The target was a WXG100 family type VII secretion target from Nocardia. Its binding site was a long, largely hydrophobic helical surface with an exposed strand at one end.

Target sequence: MSAERRIEVDTTRLRGAAAKMEEVGKKTEDIMATLRNNLQAKGFPFGTDDYGDKFTQGDKGYTKSAENLLTGGDNMTDSAKKFSKGMNGAADKMDNMDSGNS

The starting design was a 91-residue minibinder: MSDDRDLKELRRIYRALVDLMADGLPPDNEDDQEPRAAKIRRALKRVARRATPRLQILAAILFAMLDMFELQAEVQEALEEAEEAIEERDE

Computed backbone of the complex, before any changes:
């Protein structure tokens, strides 16, 4: 490989970052599954009573707050998995380019 | 109702969580003090153990919010690691 100035990719570190991001995706997915199970199994005990409204959004209650959290968690799960796939893909491309050039 | 004390504590925990989310995780966690997130989680665990089922679902939402906030820091760390893996060698 030339010692000329150019961008270098440490593919071991990049794959390590991808692994961390994949773990985030799995953790997020588990958090959302646990939340869904709690919401479904226990019902929505506050319904229209004061505790839900006072705590989350005044008169909106838990349903809207829980739906927003589930949507945000699903979006984070998807994003983390996409980042991980992209990082591994970039590392694969760099390894293939080095193999082909070396 | 027997819920009033626990609801007050859950409100306090929610406020602490919102403040933490606004301040962000400290970049330096080597000080002697317990991290704010850990303090919040312990208080939440304590209330959740004694709370009625009605309040336990609120606690579950707060647990998920805290977990998601802490995972944001892990996302940032992973993105920074990826950025550092791509170095320009022109100096």
């Amino acid at each position: 490989m030339s010692a000329e100035r150019r961008i270098e990719v440490d593919t071991t570190r990049l794959r390590g970052a991808a692994a961390k991001m994949e773990e985030v995706g799995k953790k997020t997915e588990d958090i959302m599954a646990t939340l869904r199970n709690n919401l479904q199994a226990k019902g929505f005990p506050f319904g229209t009573d004061d505790y839900g409204d006072k705590f989350t959004q005044g008169d909106k209650g838990y349903t809207k707050s829980a739906e927003n959290l589930l949507t945000g968690g699903d979006n984070m799960t998807d994003s983390a998995k996409k980042f991980s796939k992209g990082m591994n893909g970039a590392a694969d491309k760099m390894d293939n380019m080095d193999s082909g050039n070396s | 109702m027997s819920d009033d004390r626990d609801l007050k504590e859950l409100r306090r925990i929610y406020r602490a969580l919102v403040d933490l989310m606004a301040d962000g995780l400290p970049p330096d966690n080597e000080d002697d003090q317990e991290p704010r997130a850990a303090k919040i989680r312990r208080a939440l665990k304590r209330v959740a153990r004694r709370a009625t089922p009605r309040l336990q679902i609120l606690a579950a939402i707060l647990f998920a919010m805290l977990d998601m906030f802490e995972l944001q820091a892990e996302v940032q760390e992973a993105l920074e690691e990826a950025e550092e893996a791509i170095e320009e060698r022109d100096e």

The binder's third helix lay along the site, from target Y51 and F55 past I31 and M21 to R13, and its terminal strand paired with the target's strand. Nothing was measured in the laboratory: all structures and outcomes were computed. Each candidate was made from, and compared with, the best design so far, called the parent. Edits always refer to binder residues.

The first candidate combined L71F and E84Q. L71 had rested against target K27, T28 and I31, while E84 formed a salt bridge with target R13. The pair was predicted to make binding far weaker. No reliable complex emerged, so there were no new contacts to inspect. The ring may have crowded the target helix, and glutamine removed a charge pair, but their effects could not be separated.

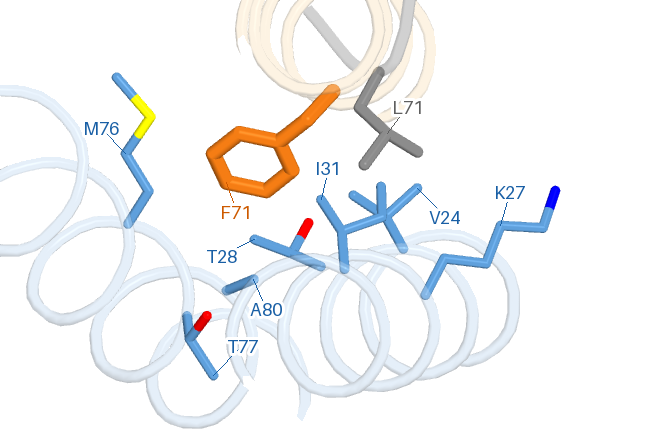
L71F beside target K27, T28 and I31, with the old side chain in gray, the new one in orange and target residues in blue. Dashes in these pictures mark polar contacts in a single prediction; the text goes by what most predictions agree on, which may be fewer bonds.

Next came L7M, L55D and L71R. L7 had touched target Y51 and F55, L55 had no lasting partner, and L71 lay against target K27, T28 and I31. Predicted binding suffered severely, and the binder could not be placed with confidence. Arginine might have been repelled by target K27, or aspartate might have destabilized the binder's own helix.

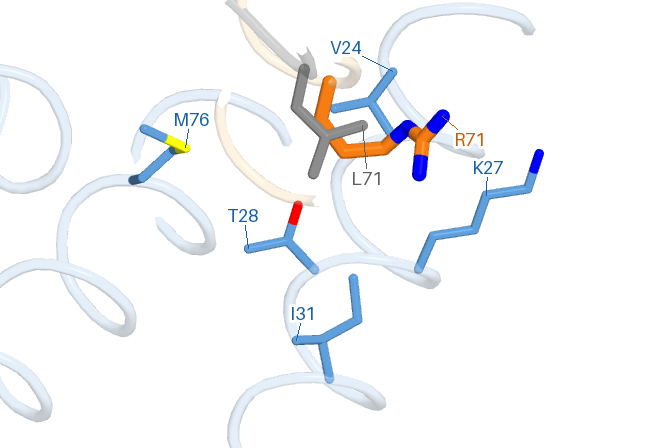
L71R near target V24, K27, T28 and I31.

I86F and R89K altered the strand. I86 had contacted target V9, while R89 made a backbone hydrogen bond to target R6 and a salt bridge to E8. With these edits, affinity was expected to stay put. F86 reached target L14 as well as V9, and K89 still touched E8 but lost both polar interactions. Added hydrophobic contact may have offset those losses.

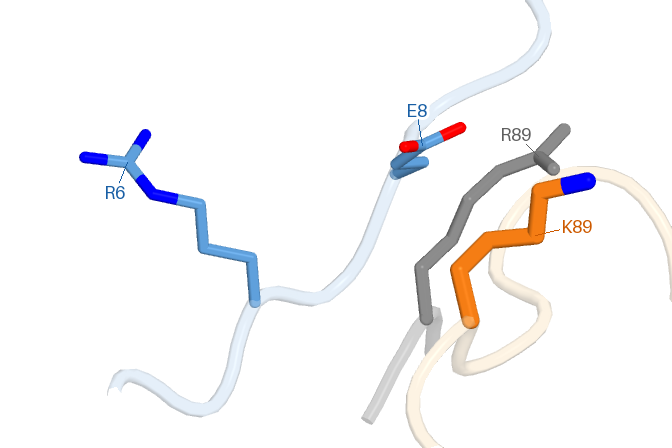
R89K alongside target R6 and E8.

Another candidate carried L55V, Q72F and A82Y. L55 lacked a regular partner, Q72 had met target M76, and A82 sat against target M87. The modelled complex appeared less stable than the parent's. V55 remained unengaged, F72 kept M76, and Y82 added target L14. Nearby, however, binder E81 lost its salt bridge to target R13, and E87 its backbone bond to target E8. Tyrosine may have been too large for the junction of helix and strand.

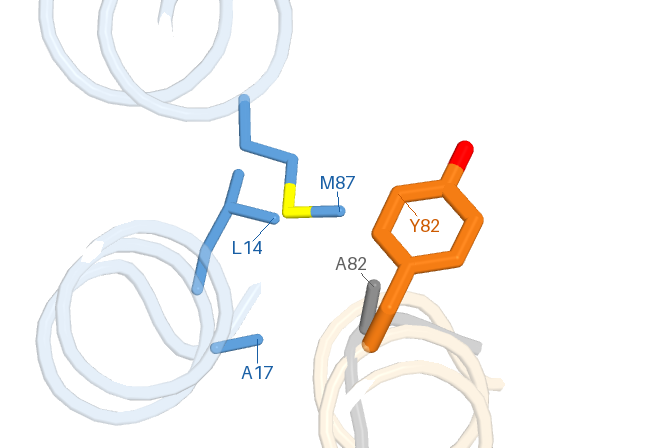
A82Y among target L14, A17 and M87.

I61F was paired with R89L. I61 had leaned on target Y62, and R89 engaged target R6 and E8. The edits left the binder about equally potent at binding in the prediction. F61 spread across target L35, Y62, S65, A66 and L69, while L89 kept the backbone bond but gave up the salt bridge. There was evidently room for a ring at 61, though the extra contacts brought no net gain.

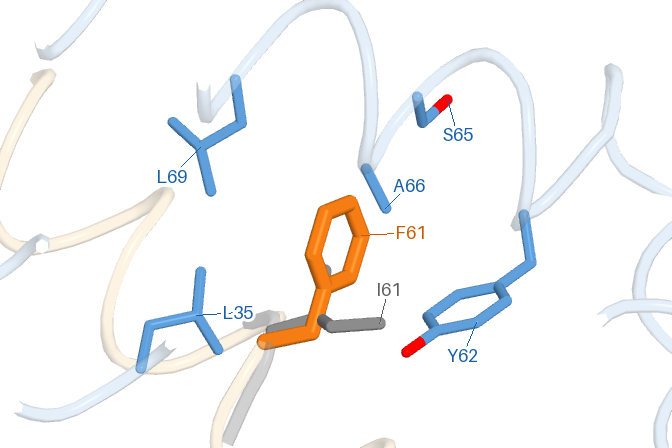
I61F with target L35, Y62, S65, A66 and L69.

L58F and V75M changed two separate parts of the helix. L58 had touched target F55 and Y62, and V75 target M21 and V24. It seemed that together they left predicted affinity far higher. F58 settled among target P45, F46, Y51, G52 and F55, while M75 kept the old partners and extended to target M76 and A80. Plausibly the ring suited an aromatic pocket and flexible methionine filled space beyond valine's reach, although neither was tested alone. This candidate became the parent.

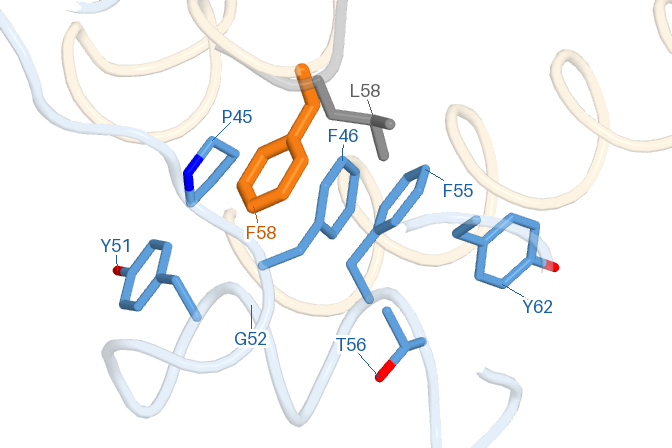
L58F among target P45, F46, Y51, F55 and Y62.

Y14D, R54Y and L79W followed. In the new parent, Y14 lay on target Y62 and hydrogen-bonded to S65 and the backbone of G61. R54 touched target Y51 and paired with D49, and L79 met target M21 and F83. The edits made computed binding much weaker. The binder shifted: D14 lost its hold, Y54 moved to target F46, and W79 traded target M21 for M87. Lost polar anchors and added bulk could both have contributed.

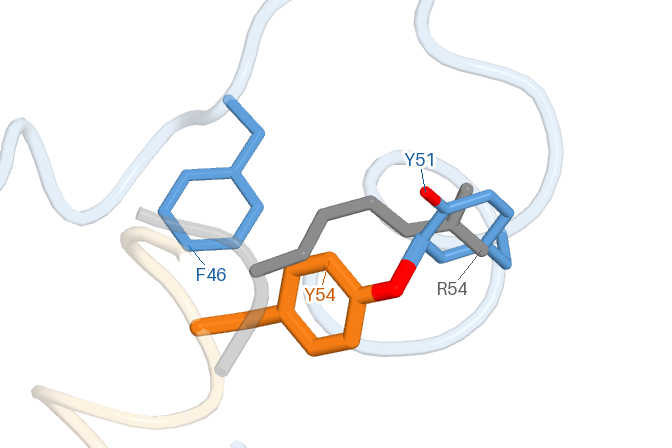
R54Y near target F46 and Y51, with the parent overlaid on the candidate's pose.

The next candidate contained D67N, E88L and R89Q. D67 had rested on target I31, E88 on target R5, and R89 engaged target R6 and E8. Predicted binding was essentially unaffected. N67 retained I31, L88 only grazed the target strand, and Q89 kept the backbone bond without the salt bridge. Strand pairing uses main-chain atoms, which may explain why these charges were dispensable.

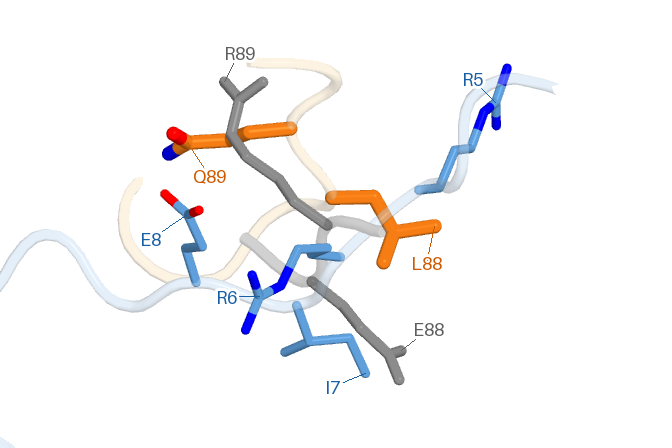
R89Q and E88L along target R5, R6, I7 and E8, with the parent overlaid on the candidate's pose.

M65D, M68T and L71Q made the middle of the helix more polar. M65 had touched target S65, M68 target T28, I31, L69 and M76, and L71 target V24 and K27. With this change, affinity was expected to increase. D65 brushed target L69, T68 contacted only L69, and Q71 kept K27. These sparser contacts did not explain the gain, although binder A60 and A64 now met target N38 and L35, perhaps because less bulk let the helix settle closer. All three edits passed into the new parent.

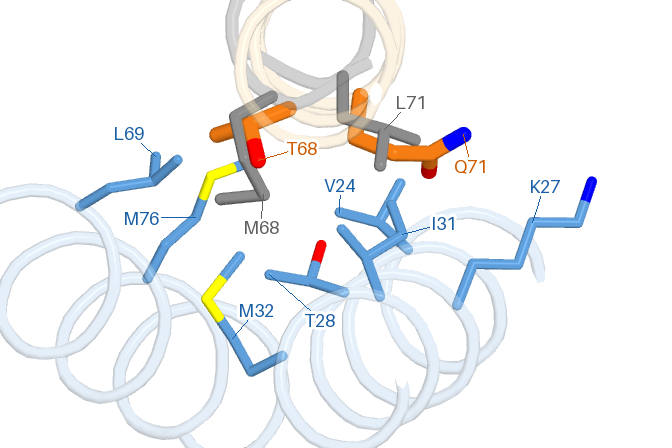
M68T and L71Q facing target V24, K27, T28, I31, L69 and M76.

I57T, F58S and I86V each shortened or lightened a side chain. I57 had lain against target K42, P45 and F46, F58 against target F55, and I86 against target V9. The predicted complex appeared far less stable than the parent's. T57 and V86 had no persistent partners, and S58 touched only target P45. The smaller residues probably left hydrophobic surface uncovered at both ends of the site.

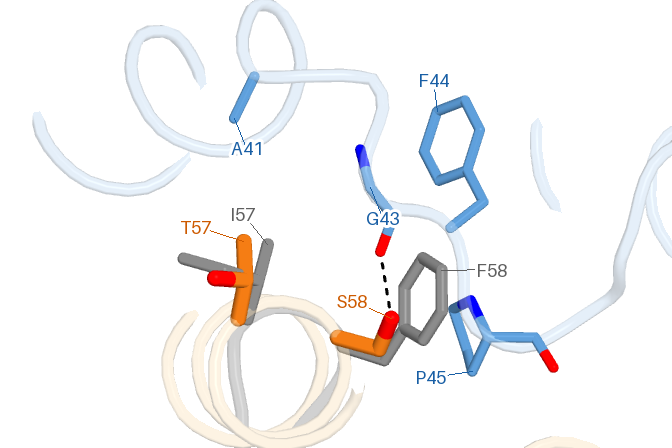
I57T and F58S near target G43, F44 and P45, with the parent overlaid on the candidate's pose.

R11F, F58V and E84Q were then combined. R11 had just reached target F55, F58 rested on that same ring, and E84 paired with target R13. The edits rendered the binder a much poorer partner in the prediction, with no dependable binding geometry. Removing the ring at 58 was a plausible cause, as it had been in the preceding candidate, but E84Q had also appeared in an earlier large loss.

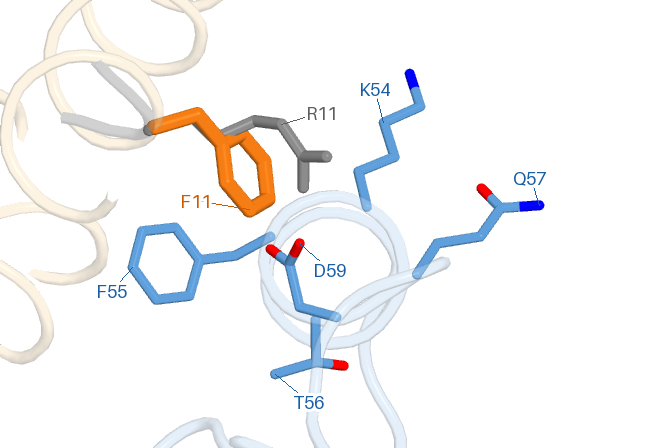
R11F near target K54, F55 and D59, with the candidate overlaid on the parent's pose.

Another set comprised L7E, A85N and E87R. L7 had contacted target F55. A85 nestled against target R13 and L14 with a backbone bond to D10, while E87 made a backbone bond to target E8 despite their like charges. The edits seemed to leave predicted affinity far lower, and no trustworthy complex formed. A charge beside F55 or crowding at 85 may have outweighed any benefit of placing arginine opposite E8.

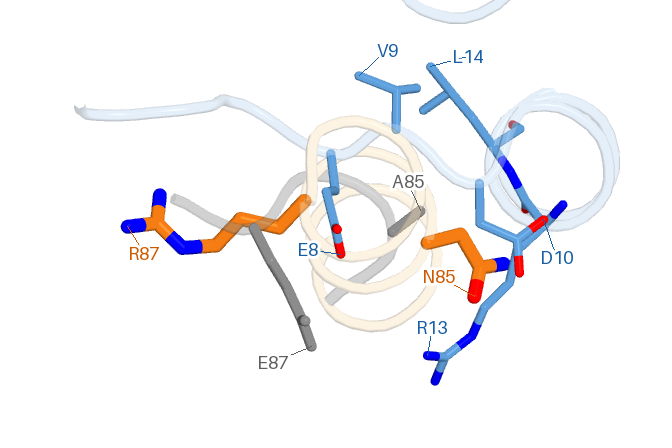
A85N and E87R beside target E8, D10, R13 and L14, with the candidate overlaid on the parent's pose.

I57L came with E74N. I57 had met target K42, P45 and F46, whereas E74 only skimmed target K20 and V24. The pair made no appreciable difference to computed binding. L57 found target L39, F44, P45 and Y62, and N74 stayed peripheral. Leucine apparently supplied comparable hydrophobic bulk in a different shape.

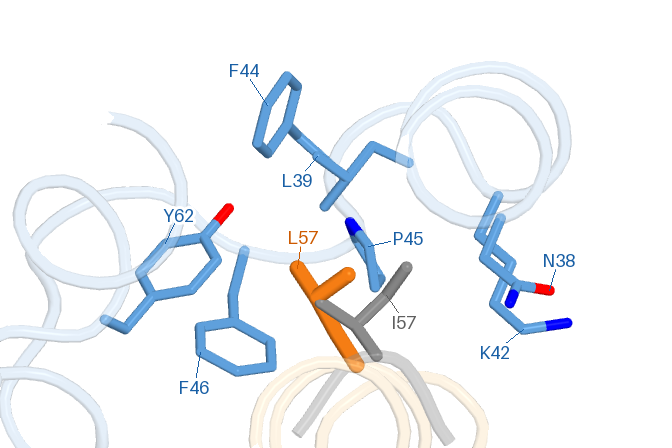
I57L among target L39, K42, F44, P45, F46 and Y62.

R54Y, Q56N and E87F were introduced together. R54 had lain on target P45 and Y51, Q56 touched target K42, and E87 was backbone-bonded to target E8. Modelled binding suffered greatly. Y54 contacted target F46 and F55 and hydrogen-bonded to the F46 backbone, while N56 and F87 kept the old partners. Farther along, binder A60, I61 and T68 lost target N38, A66 and L69, respectively. Tyrosine may have gained its local contacts by unseating the helix.

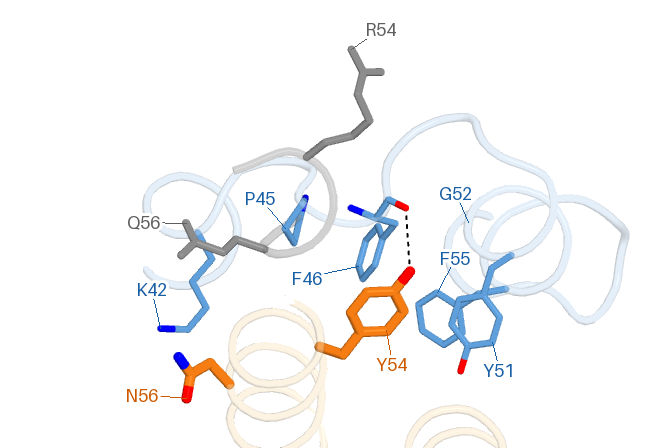
R54Y and Q56N near target K42, P45, F46, Y51 and F55, with the parent overlaid on the candidate's pose.

I57L returned, now with Q72R. The parent's I57 touched target K42, P45 and F46, and its Q72 touched target M76. Affinity was predicted to hold steady. L57 met target N38, L39, K42 and Y62, again suggesting a position tolerant of either isomer. R72 kept M76, probably through the aliphatic stem that both arginine and glutamine offer.

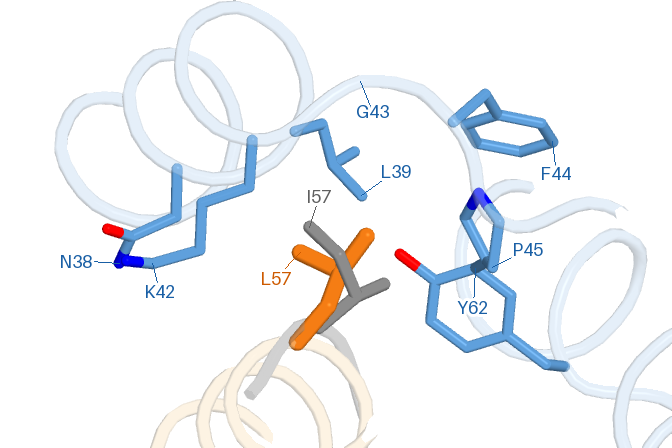
I57L beside target N38, L39, K42 and Y62.

R11H was paired with E84M. R11 had made glancing contact with target F55, and E84 a salt bridge with target R13. The computed complex appeared about as stable as the parent's. H11 rested on F55 and hydrogen-bonded to the backbone of target K54. M84 lay along R13, although binder E87 lost its backbone bond. The salt bridge thus seemed inessential here, perhaps because the new contacts compensated.

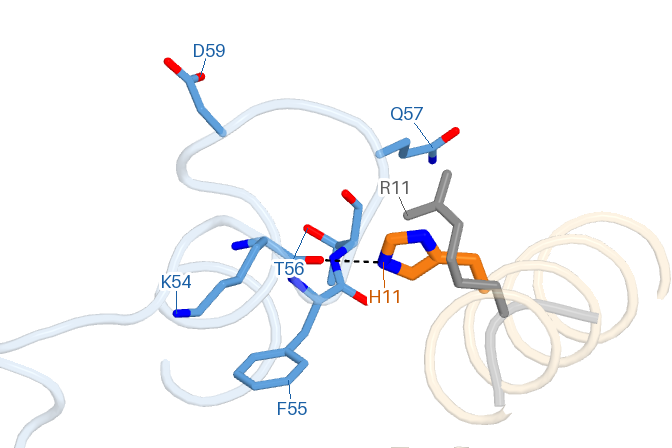
R11H next to target K54 and F55.

P53A, E77M and E88V formed another candidate. P53 had grazed target K42, while E77 and E88 made salt bridges with target K20 and R5, respectively. The binder was predicted to bind about as well as its parent. A53 stayed marginal, M77 had no stable partner, and V88 still touched R5. Both bridges probably contributed little, as is common for charge pairs exposed to water.

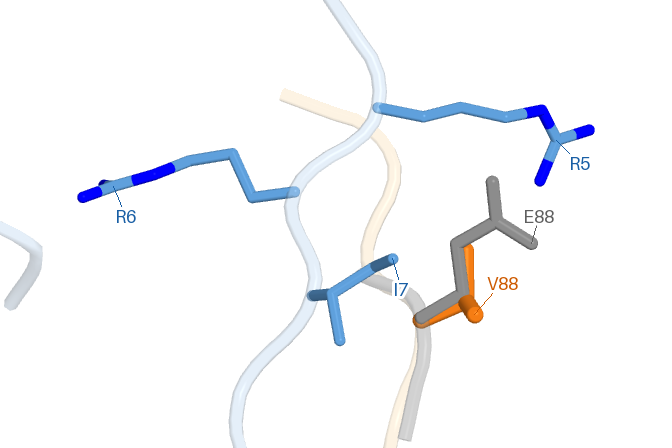
E88V alongside target R5, R6 and I7.

The best design overall carried L58F, V75M, M65D, M68T and L71Q. Its interface was modelled with confidence, and it was predicted to bind far better than the starting design.

Final sequence: MSDDRDLKELRRIYRALVDLMADGLPPDNEDDQEPRAAKIRRALKRVARRATPRLQIFAAILFADLDTFEQQAEMQEALEEAEEAIEERDE

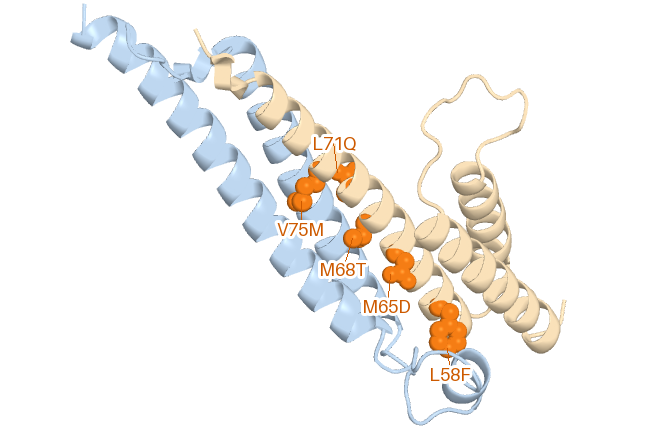
The final complex, with the target in pale blue, the binder in pale orange and side chains that differ from the start as orange spheres.

For this target, the predictions favored a long helix with hydrophobic anchors on either side of a more polar middle. One anchor used phenylalanine at binder position 58 against target F55, supported by isoleucine or leucine at 57 and isoleucine or phenylalanine at 61. The other used methionine at 75 against target M21, V24, M76 and A80, with L79 alongside. Between them, D65, T68 and Q71 were favored as a group. Beyond the helix's small A82 and A85, the strand paired through its backbone and covered target V9 with isoleucine or phenylalanine at 86. The salt bridges from binder positions 77, 84, 88 and 89 could each be given up in some combination.

The predictions argued against small residues at 57 and 58, tyrosine at 54, phenylalanine or arginine at 71, and glutamine at 84. Less firmly, they disfavored enlarging 79, 82 or 85 and placing acids at 7 or 14. Each of these edits came with others, so they remain suspected rather than isolated causes of weaker predicted binding.